# Fitting a nanobody to a CoA pyrophosphatase

The target is a CoA pyrophosphatase from a Planctomycetota bacterium.

Target sequence: MSLPQPDELAARLRAHRAPEAHAPPARRSAVAAVLRTVDEGPEVLLMTRAQHAADPWSGQVSLPGGRRDPGDADLLATAIRETREEAGLDLGVEAELLCRLASVGARARGRVIDMDVTPFVFQVGEVSPAPGPEASELFWLPLARVATGEFDSEYRYERDGLVHRMPCWRFERRVIWGLTYGMLKGLLEVVLTSPRS

Starting nanobody: EVQLVESGGGLVQPGGSLRLSCAASDYTISRYFMGWYRQAPGKGREFVAAIDDRGETDYADSVKGRFTISRDNSKNTVYLQMNSLRAEDTAVYYCAAANILTAGLIYWGQGTQVTVSS

Here is the predicted structure of the unmutated complex.
Amino acid sequence: MSLPQPDELAARLRAHRAPEAHAPPARRSAVAAVLRTVDEGPEVLLMTRAQHAADPWSGQVSLPGGRRDPGDADLLATAIRETREEAGLDLGVEAELLCRLASVGARARGRVIDMDVTPFVFQVGEVSPAPGPEASELFWLPLARVATGEFDSEYRYERDGLVHRMPCWRFERRVIWGLTYGMLKGLLEVVLTSPRS
Amino acid sequence: EVQLVESGGGLVQPGGSLRLSCAASDYTISRYFMGWYRQAPGKGREFVAAIDDRGETDYADSVKGRFTISRDNSKNTVYLQMNSLRAEDTAVYYCAAANILTAGLIYWGQGTQVTVSS
Repeated sequence: MSLPQPDELAARLRAHRAPEAHAPPARRSAVAAVLRTVDEGPEVLLMTRAQHAADPWSGQVSLPGGRRDPGDADLLATAIRETREEAGLDLGVEAELLCRLASVGARARGRVIDMDVTPFVFQVGEVSPAPGPEASELFWLPLARVATGEFDSEYRYERDGLVHRMPCWRFERRVIWGLTYGMLKGLLEVVLTSPRS
Repeated sequence: EVQLVESGGGLVQPGGSLRLSCAASDYTISRYFMGWYRQAPGKGREFVAAIDDRGETDYADSVKGRFTISRDNSKNTVYLQMNSLRAEDTAVYYCAAANILTAGLIYWGQGTQVTVSS
């Protein structure tokens, strides 16, 4: 699968209109899909969460983002605030907002988590992201190579006495799976879907 | 690897009380949604209670008003206070942990038996 050229890719994102959630849960989070364009195509900013010997989820890959605070005017404000804290980028100044993607439910089996996560897609030019206290590193995922299937893999885990296999991307030493994988798949579906001209 | 260890189960008379504890082998559960599930013989695992990273709680209707979930992040521990126990509360109780960023997954403890019998 080949991604469209940068101008067309951005145009498809700007034209995208995600449906609104009609009865969102009380718990809401927002994330930022921050895109840059390099010669090989678009890349998205990801973070590896800070390493901590006692944390079983240490090293997980995520988009910058987090839970809405009472002081955030809206979920877009949440994404901007969290990205400043986690990646040192001021998206309100350094980025163009391209679109909001459809919210995804962050629900564990049987209601341990009941939260929606809303991704916002931003385009940046030259930026110098720097990891905050919550991130051990930041990196750029090359979406054109993702779209070819180069990183397609499988993540194995055990739950309820059963082995589950989940789709993922393996890029370098990193595994992108779960909600991050799902939200980026949604982004790719938008840019790979040709609007009628 | 996630390691969650439940304790505090046992045999108790109807109307009695037990307090279950779930100790994580790490001290970072403060970022995690924590919960309790239970499984009676021959039945599926059912939700009992949850507490999020900000202390907000949720309960199954069958236990509301009788059970209280709490967390002590300084001890890396989650508790389930079970009062007014009934025979139908008999089950293996499992601690659960989930990360909000990978929230398709629940990690389980080994379980602790609670038996309510006269």

The target's site includes Trp57 and Trp177, a largely nonpolar stretch from Ala106 to Val117, and the positively charged Arg27, Arg67 and Arg111. Numbering runs sequentially along each chain, and CDR1, CDR2 and CDR3 are the nanobody's binding loops.

All structures and effects on binding here are computed, not measured. Every mutation is in the nanobody, and each mutant is compared with its parent, the best design so far. Only a mutant predicted to be better replaces the parent.

## 1. Asp53 to Glu, Asn99 to Tyr, Ile100 to Val

Asp53 in CDR2 forms a salt bridge with target Arg67. In CDR3, Asn99 touches target Trp57, and Ile100 meets target Ile113 and Met115. With these mutations, is the nanobody predicted to hold on any differently?

Not really, so the parent stays. Glu53 keeps the bridge, Tyr99 adds a hydrogen bond to target Arg49, and Val100 also reaches target Ala106. Extra contacts need not bring a gain.

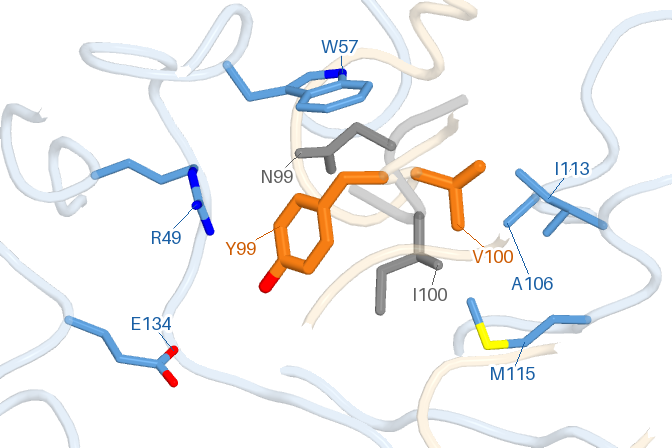
Ile100 to Val and Asn99 to Tyr near target Arg49, Trp57 and Met115, with old side chains gray, new ones orange and target residues blue. These views use one predicted model apiece and draw its polar contacts as dashes; only those that persist from model to model count as bonds in the text.

## 2. Phe33 to Arg, Glu56 to Asp

Phe33 in CDR1 lies against target Arg27, Val112, Ile113 and Met115, while Glu56 in CDR2 pairs with target Arg27 and Arg67. Is this mutant predicted to be the better binder?

No, it is predicted to be worse, and it cannot be placed reliably. Arginine probably suits neither the nonpolar patch nor the nearby positive charge, though the shorter Asp56 may contribute.

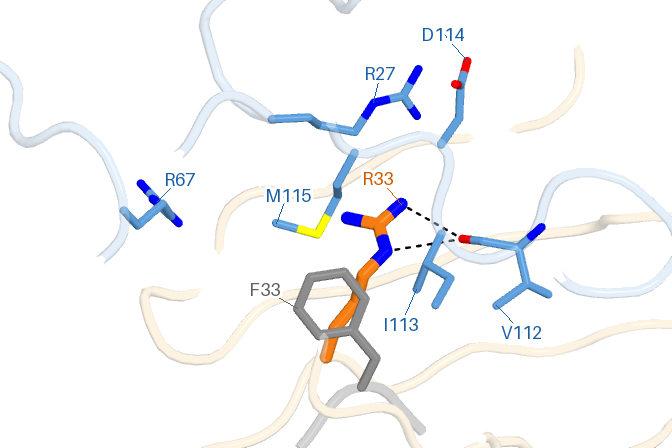
Phe33 to Arg beside target Arg27, Val112, Ile113 and Met115.

## 3. Arg31 to Gly, Tyr32 to Asp, Ala103 to Asn

In CDR1, Arg31 pairs with target Glu134, and Tyr32 hydrogen-bonds to target Asp55 and leans on target Trp57. Ala103 in CDR3 touches target Ala106. Do the mutations improve or worsen predicted binding?

They worsen it, leaving the binding geometry uncertain. Losing both a salt bridge and an aromatic contact is a plausible cause.

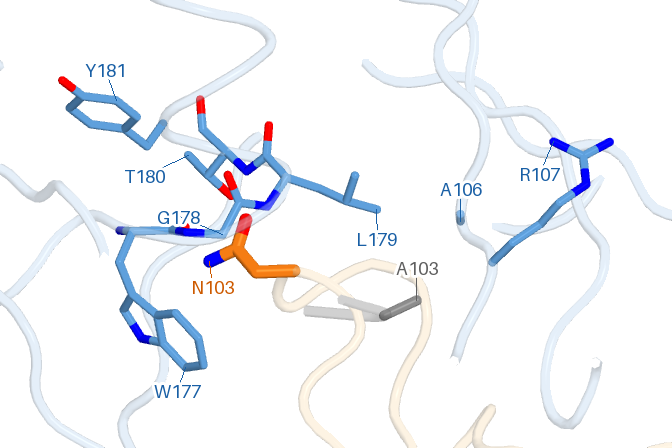
Ala103 to Asn, overlaid on the parent's pose, near target Ala106 and Trp177.

## 4. Asp26 to Arg, Arg54 to Gln, Ala98 to Lys, Ile106 to Val

Asp26 in CDR1 grazes target Ala54 and Asp55. Arg54 in CDR2 lies against the like-charged target Arg67, bonds to the backbone of target Arg68 and pairs with target Asp69. In CDR3, Ala98 and Ile106 touch target Ile113 and Ala108, respectively. Does the predicted hold change?

It stays about the same. Gln54 touches target Arg67 and hydrogen-bonds to target Asp69, Lys98 reaches target Ala108, and Arg26 and Val106 make no lasting contact. New salt bridges from nanobody Arg31 may offset the losses.

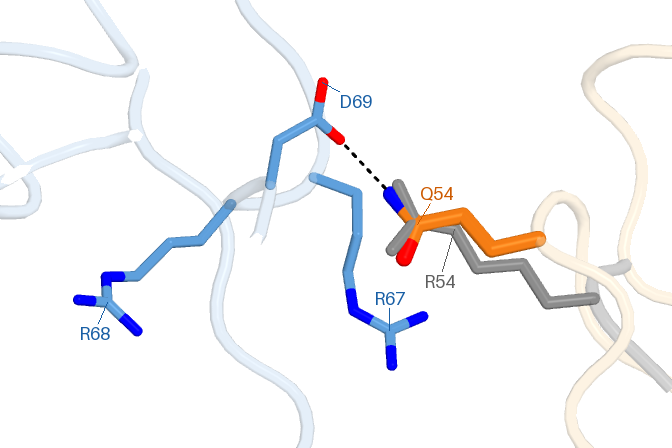
Arg54 to Gln beside target Arg67, Arg68 and Asp69.

## 5. Asn99 to Tyr, Ala103 to Gly, Tyr107 to Val

In CDR3, Asn99 and Tyr107 rest on target Trp57, and Ala103 on target Ala106. Is this mutant predicted to bind better?

Yes, and it becomes the parent. Tyr99 and Val107 both meet target Trp57, Val107 adds target Pro56, and Gly103 skims target Trp177 to Leu179. Nanobody Leu101 now reaches target Val117. The loop may settle more comfortably, but no single mutation can take the credit.

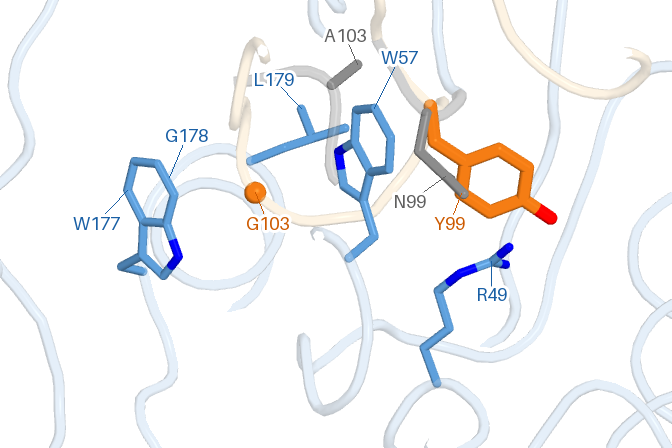
Ala103 to Gly and Asn99 to Tyr near target Trp57 and Trp177, with the old nanobody overlaid on the new pose.

## 6. Ala97 to Leu, Thr102 to Ile

In CDR3, Ala97 touches target Trp57 and Thr102 touches target Gln60. Do these mutations help or hurt predicted binding?

They hurt it. Leu97 keeps its contact and Ile102 adds target Trp57 and Trp177, but nanobody Leu105 loses a backbone hydrogen bond to target Trp57, and nanobody Val107 leaves that ring. The added bulk may displace its neighbors.

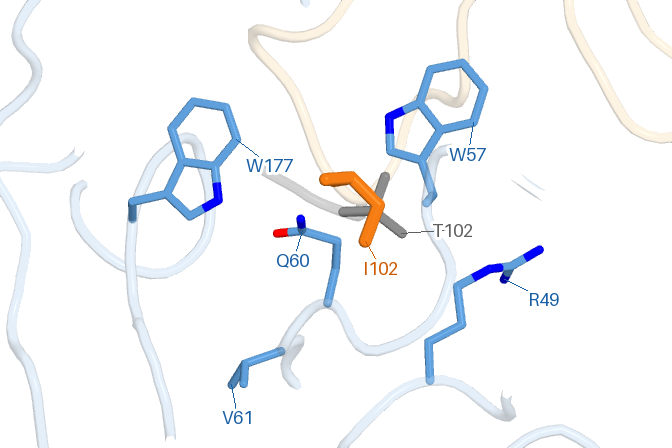
Thr102 to Ile among target Trp57, Gln60 and Trp177.

## 7. Arg54 to Tyr, Leu105 to Gln

Arg54 engages target Arg67 to Asp69, while Leu105 in CDR3 meets target Trp57 through packing and a backbone hydrogen bond. Is the mutant expected to hold on any differently?

Yes, it loses much of its predicted hold and has no dependable placement. Tyrosine cannot form the salt bridge to target Asp69, and glutamine makes a nonpolar contact polar. Either could be responsible.

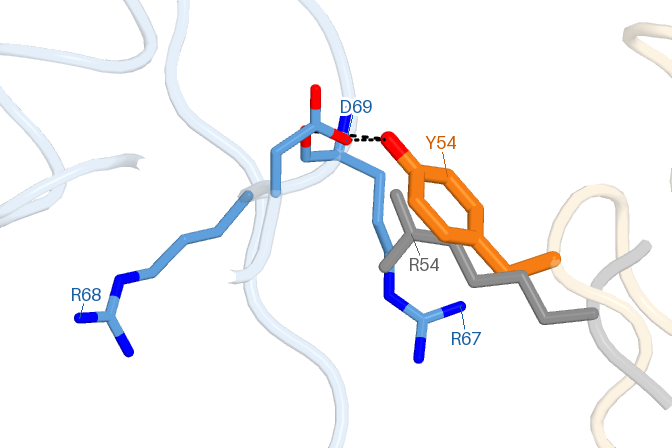
Arg54 to Tyr beside target Arg67, Arg68 and Asp69.

## 8. Tyr99 to Asn, Leu101 to Met, Ile106 to Leu

Tyr99 rests on target Trp57, Leu101 meets target Gly65 and Val117, and Ile106 brushes target Ala108 and Arg109. Is this CDR3 mutant predicted to be the better binder?

No, it is predicted to be far worse, with its position unresolved. Removing the ring at 99 may matter, although the starting design manages with asparagine there.

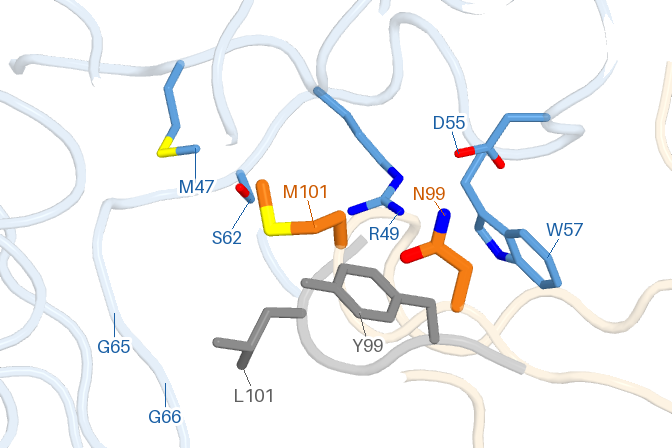
Leu101 to Met and Tyr99 to Asn, overlaid on the parent's pose, near target Trp57 and Gly65.

## 9. Phe33 to Leu, Asp52 to Asn, Ile106 to Thr, Val107 to Ile

Phe33 covers the patch around target Ile113, and Asp52 in CDR2 bridges target Arg27 and Arg67. Ile106 grazes target Ala108 and Arg109, while Val107 meets target Pro56 and Trp57. Does predicted binding improve or worsen?

It worsens greatly, and no trustworthy complex emerges. Losing a ring and a negative charge beside the same arginines is a likely cause.

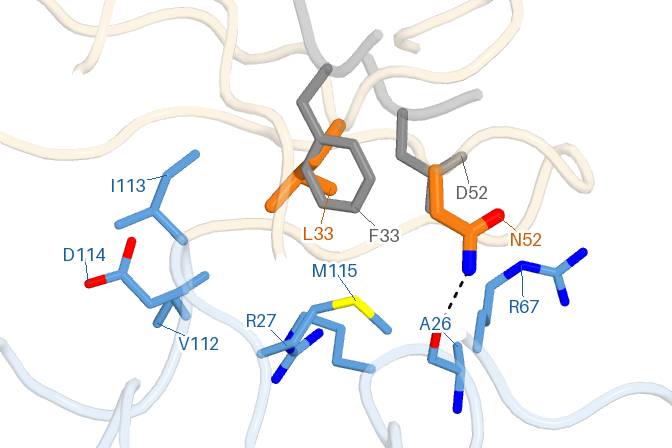
Phe33 to Leu and Asp52 to Asn near target Arg27, Arg67 and Ile113.

## 10. Tyr27 to Ser, Tyr32 to Phe, Ile100 to Val, Leu101 to Trp

In CDR1, Tyr27 lies along target Ala54 to Pro56, and Tyr32 touches target Trp57 while hydrogen-bonding to target Arg49 and Asp55. Ile100 meets target Ile113 and Met115, and Leu101 meets target Gly65 and Val117. Does the predicted hold change?

Yes, it strengthens, and this mutant becomes the parent. Trp101 fits among target Val31, Arg49, Gln60 and Val117, and its backbone bonds to that of target Leu179. Ser27 hydrogen-bonds to target Asp55, Phe32 keeps target Trp57, and Val100 touches target Ala106 and Met115. Fuller packing by tryptophan may explain the gain, though it is never tested alone.

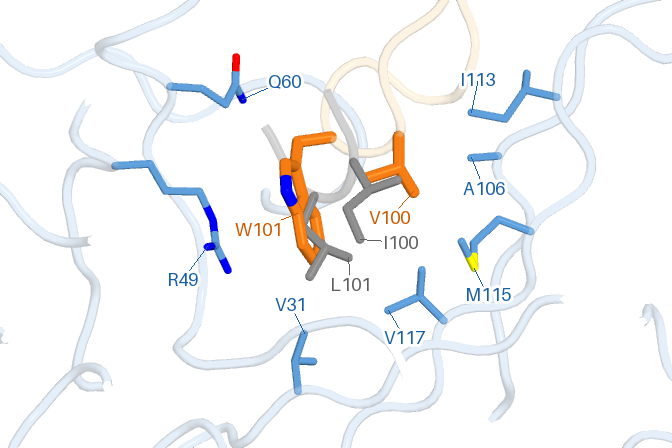
Leu101 to Trp and Ile100 to Val among target Val31, Arg49, Gln60 and Met115.

## 11. Asp53 to Glu, Ile106 to Leu

Asp53 pairs with target Arg67, and Ile106 now sits against target Ala108 and Val112. Is this mutant predicted to bind better?

Yes, and both mutations carry forward. The new residues keep the same partners, while nanobody Glu1 and Val107 gain contact with target Arg159, and framework Phe47 with target Val112. A subtle shift in fit may be the reason.

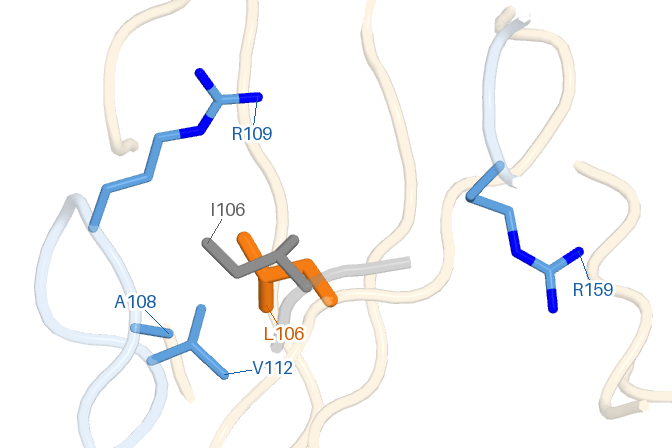
Ile106 to Leu near target Ala108, Val112 and Arg159.

## 12. Ala50 to Ser, Gly103 to Asp

Ala50 in CDR2 touches target Val112, and Gly103 shares a backbone hydrogen bond with target Arg107. Do the mutations improve or worsen predicted binding?

They worsen it sharply. Ser50 keeps its contact, but Asp103 loses the bond and meets target Gly178, while nanobody Val100 leaves target Met115. A charged side chain in this tight space probably distorts CDR3.

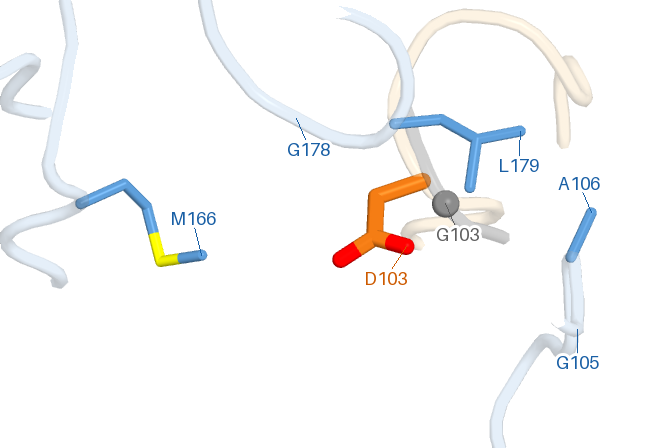
Gly103 to Asp near target Ala106, Gly178 and Leu179.

## 13. Ser27 to Tyr, Phe32 to Ile, Tyr99 to Asn, Val100 to Ile

Ser27 has no stable contact in this parent. Phe32 and Tyr99 touch target Trp57, and Val100 meets target Ala106 and Met115. Is the nanobody predicted to hold on any differently?

Yes, its predicted hold is far weaker. Yet Ile32 and Asn99 still touch target Trp57, and Tyr27 and Ile100 add contacts, so contacts alone do not explain the drop. Aromatic rings may suit that tryptophan better.

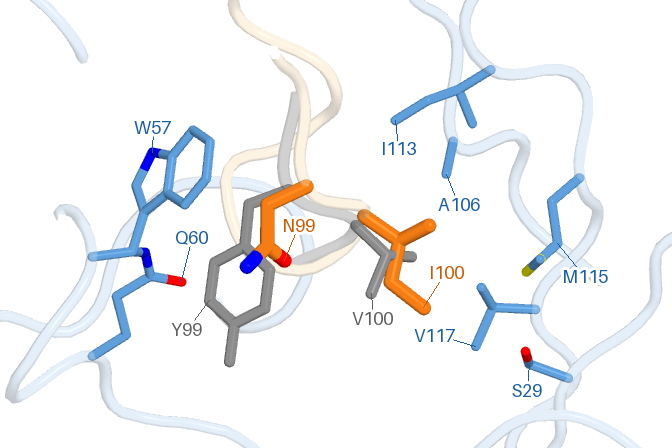
Val100 to Ile and Tyr99 to Asn near target Trp57, Ile113 and Met115.

## 14. Phe33 to Val, Ala50 to Val, Asp52 to Gly, Leu105 to Phe

Phe33 and Ala50 cover the patch around target Val112, Asp52 bridges target Arg27 and Arg67, and Leu105 now meets target Tyr157 and Trp177. Is this mutant predicted to be the better binder?

No, it is predicted to be far worse and finds no convincing orientation. As in mutant 9, losing the ring at 33 and the acid at 52 is a likely cause, though the larger residues could also crowd the interface.

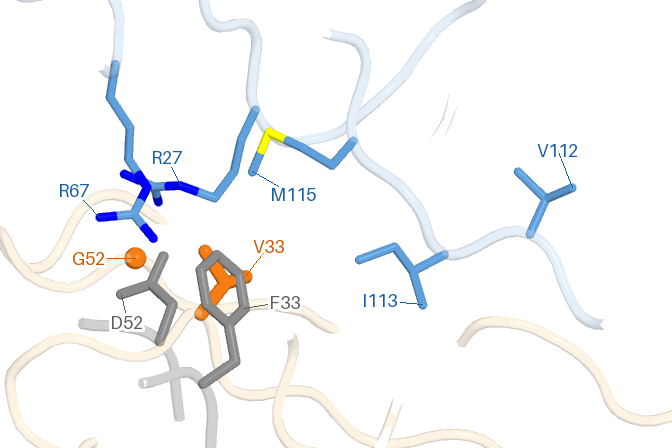
Phe33 to Val and Asp52 to Gly near target Arg27, Arg67 and Val112.

## 15. Arg54 to Tyr, Asp58 to Glu

In CDR2, Arg54 pairs with target Asp69 and Asp58 with target Arg111. Does predicted binding rise or fall?

It falls steeply, and the new contacts cannot be assigned. Both mutants with Tyr54 fare badly while the one with Gln54 is neutral, suggesting that the bulky ring matters more than the lost charge.

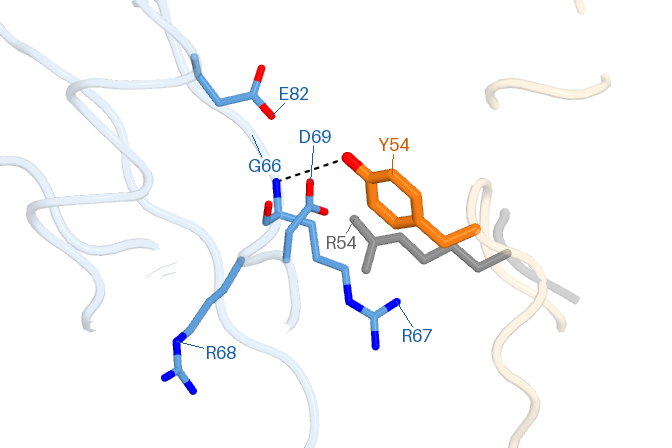
Arg54 to Tyr near target Arg67, Asp69 and Glu82.

## 16. Gly35 to Val, Asp58 to Gln, Gly103 to Asp, Leu106 to Asp

Gly35 in CDR1 grazes target Val112, and Asp58 pairs with target Arg111. Gly103 bonds to the backbone of target Arg107, and Leu106 covers target Ala108 and Val112. Does the predicted hold change?

Yes, it weakens greatly, leaving no reliable arrangement. Asp103 again accompanies a large loss, but a missing salt bridge, bulk at 35 or a charge facing nonpolar residues could also contribute.

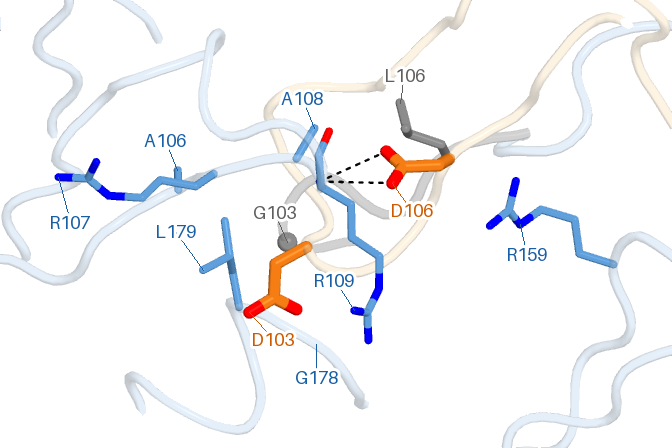
Leu106 to Asp and Gly103 to Asp near target Arg107, Ala108 and Gly178.

## 17. Ser27 to Glu, Glu53 to Asp, Thr102 to Phe

Ser27 lacks a steady partner, Glu53 pairs with target Arg67, and Thr102 touches target Trp57 and Trp177. Do these mutations improve or worsen predicted binding?

They worsen it greatly. Glu27 only brushes the target, Asp53 keeps the bridge, and Phe102 adds target Gln60. Nanobody Phe33, Tyr59 and Val100 each lose a contact. As in mutant 6, bulk at 102 may push the interface out of alignment.

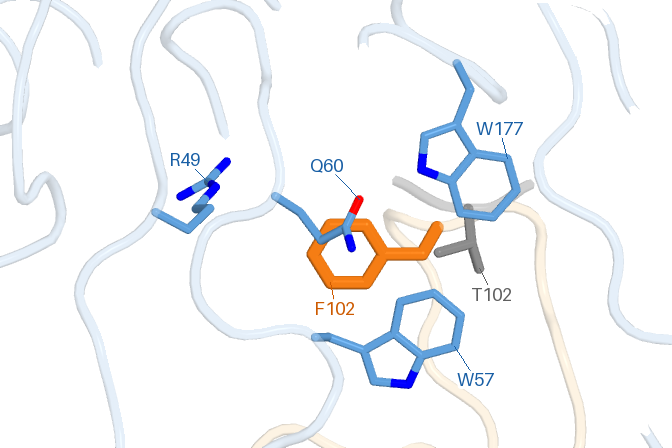
Thr102 to Phe among target Trp57, Gln60 and Trp177.

## What this target wants

Mutant 11 is the best design overall. It is predicted to bind far better than the start, with moderate confidence in its modelled interface.

Final nanobody: EVQLVESGGGLVQPGGSLRLSCAASDSTISRFFMGWYRQAPGKGREFVAAIDERGETDYADSVKGRFTISRDNSKNTVYLQMNSLRAEDTAVYYCAAAYVWTGGLLVWGQGTQVTVSS

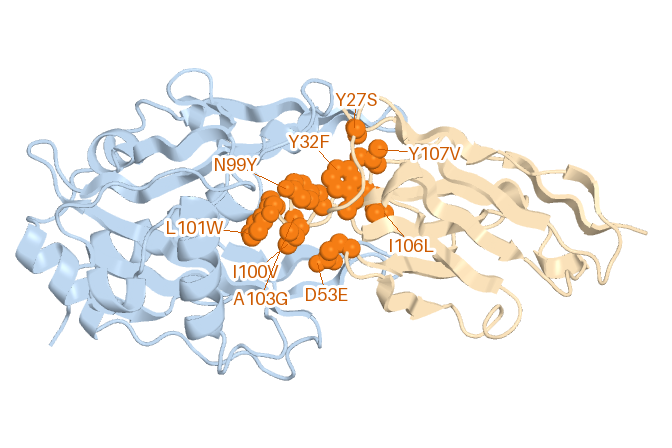
The final complex, with the target pale blue, the nanobody pale orange and side chains that differ from the start as orange spheres.

The predictions favor aromatic residues at nanobody positions 32 and 99 against target Trp57, at 33 on the patch around target Ile113, and at 101, where tryptophan reaches target Val31. They favor aliphatic side chains at 100, 105, 106 and 107, with a compact threonine at 102 and glycine at 103. In CDR2, acids at 52, 53, 56 and 58 complement the target's arginines, while a flexible polar residue at 54 reaches target Asp69. Framework Tyr37 and Phe47 cover the target loop from Arg109 to Val112.

Because the mutations come in groups, advice on single positions remains an inference. The predictions disfavor tyrosine at 54, bulk at 102, aspartate at 103, and giving up the rings at 32, 33 and 99 or the acid at 52.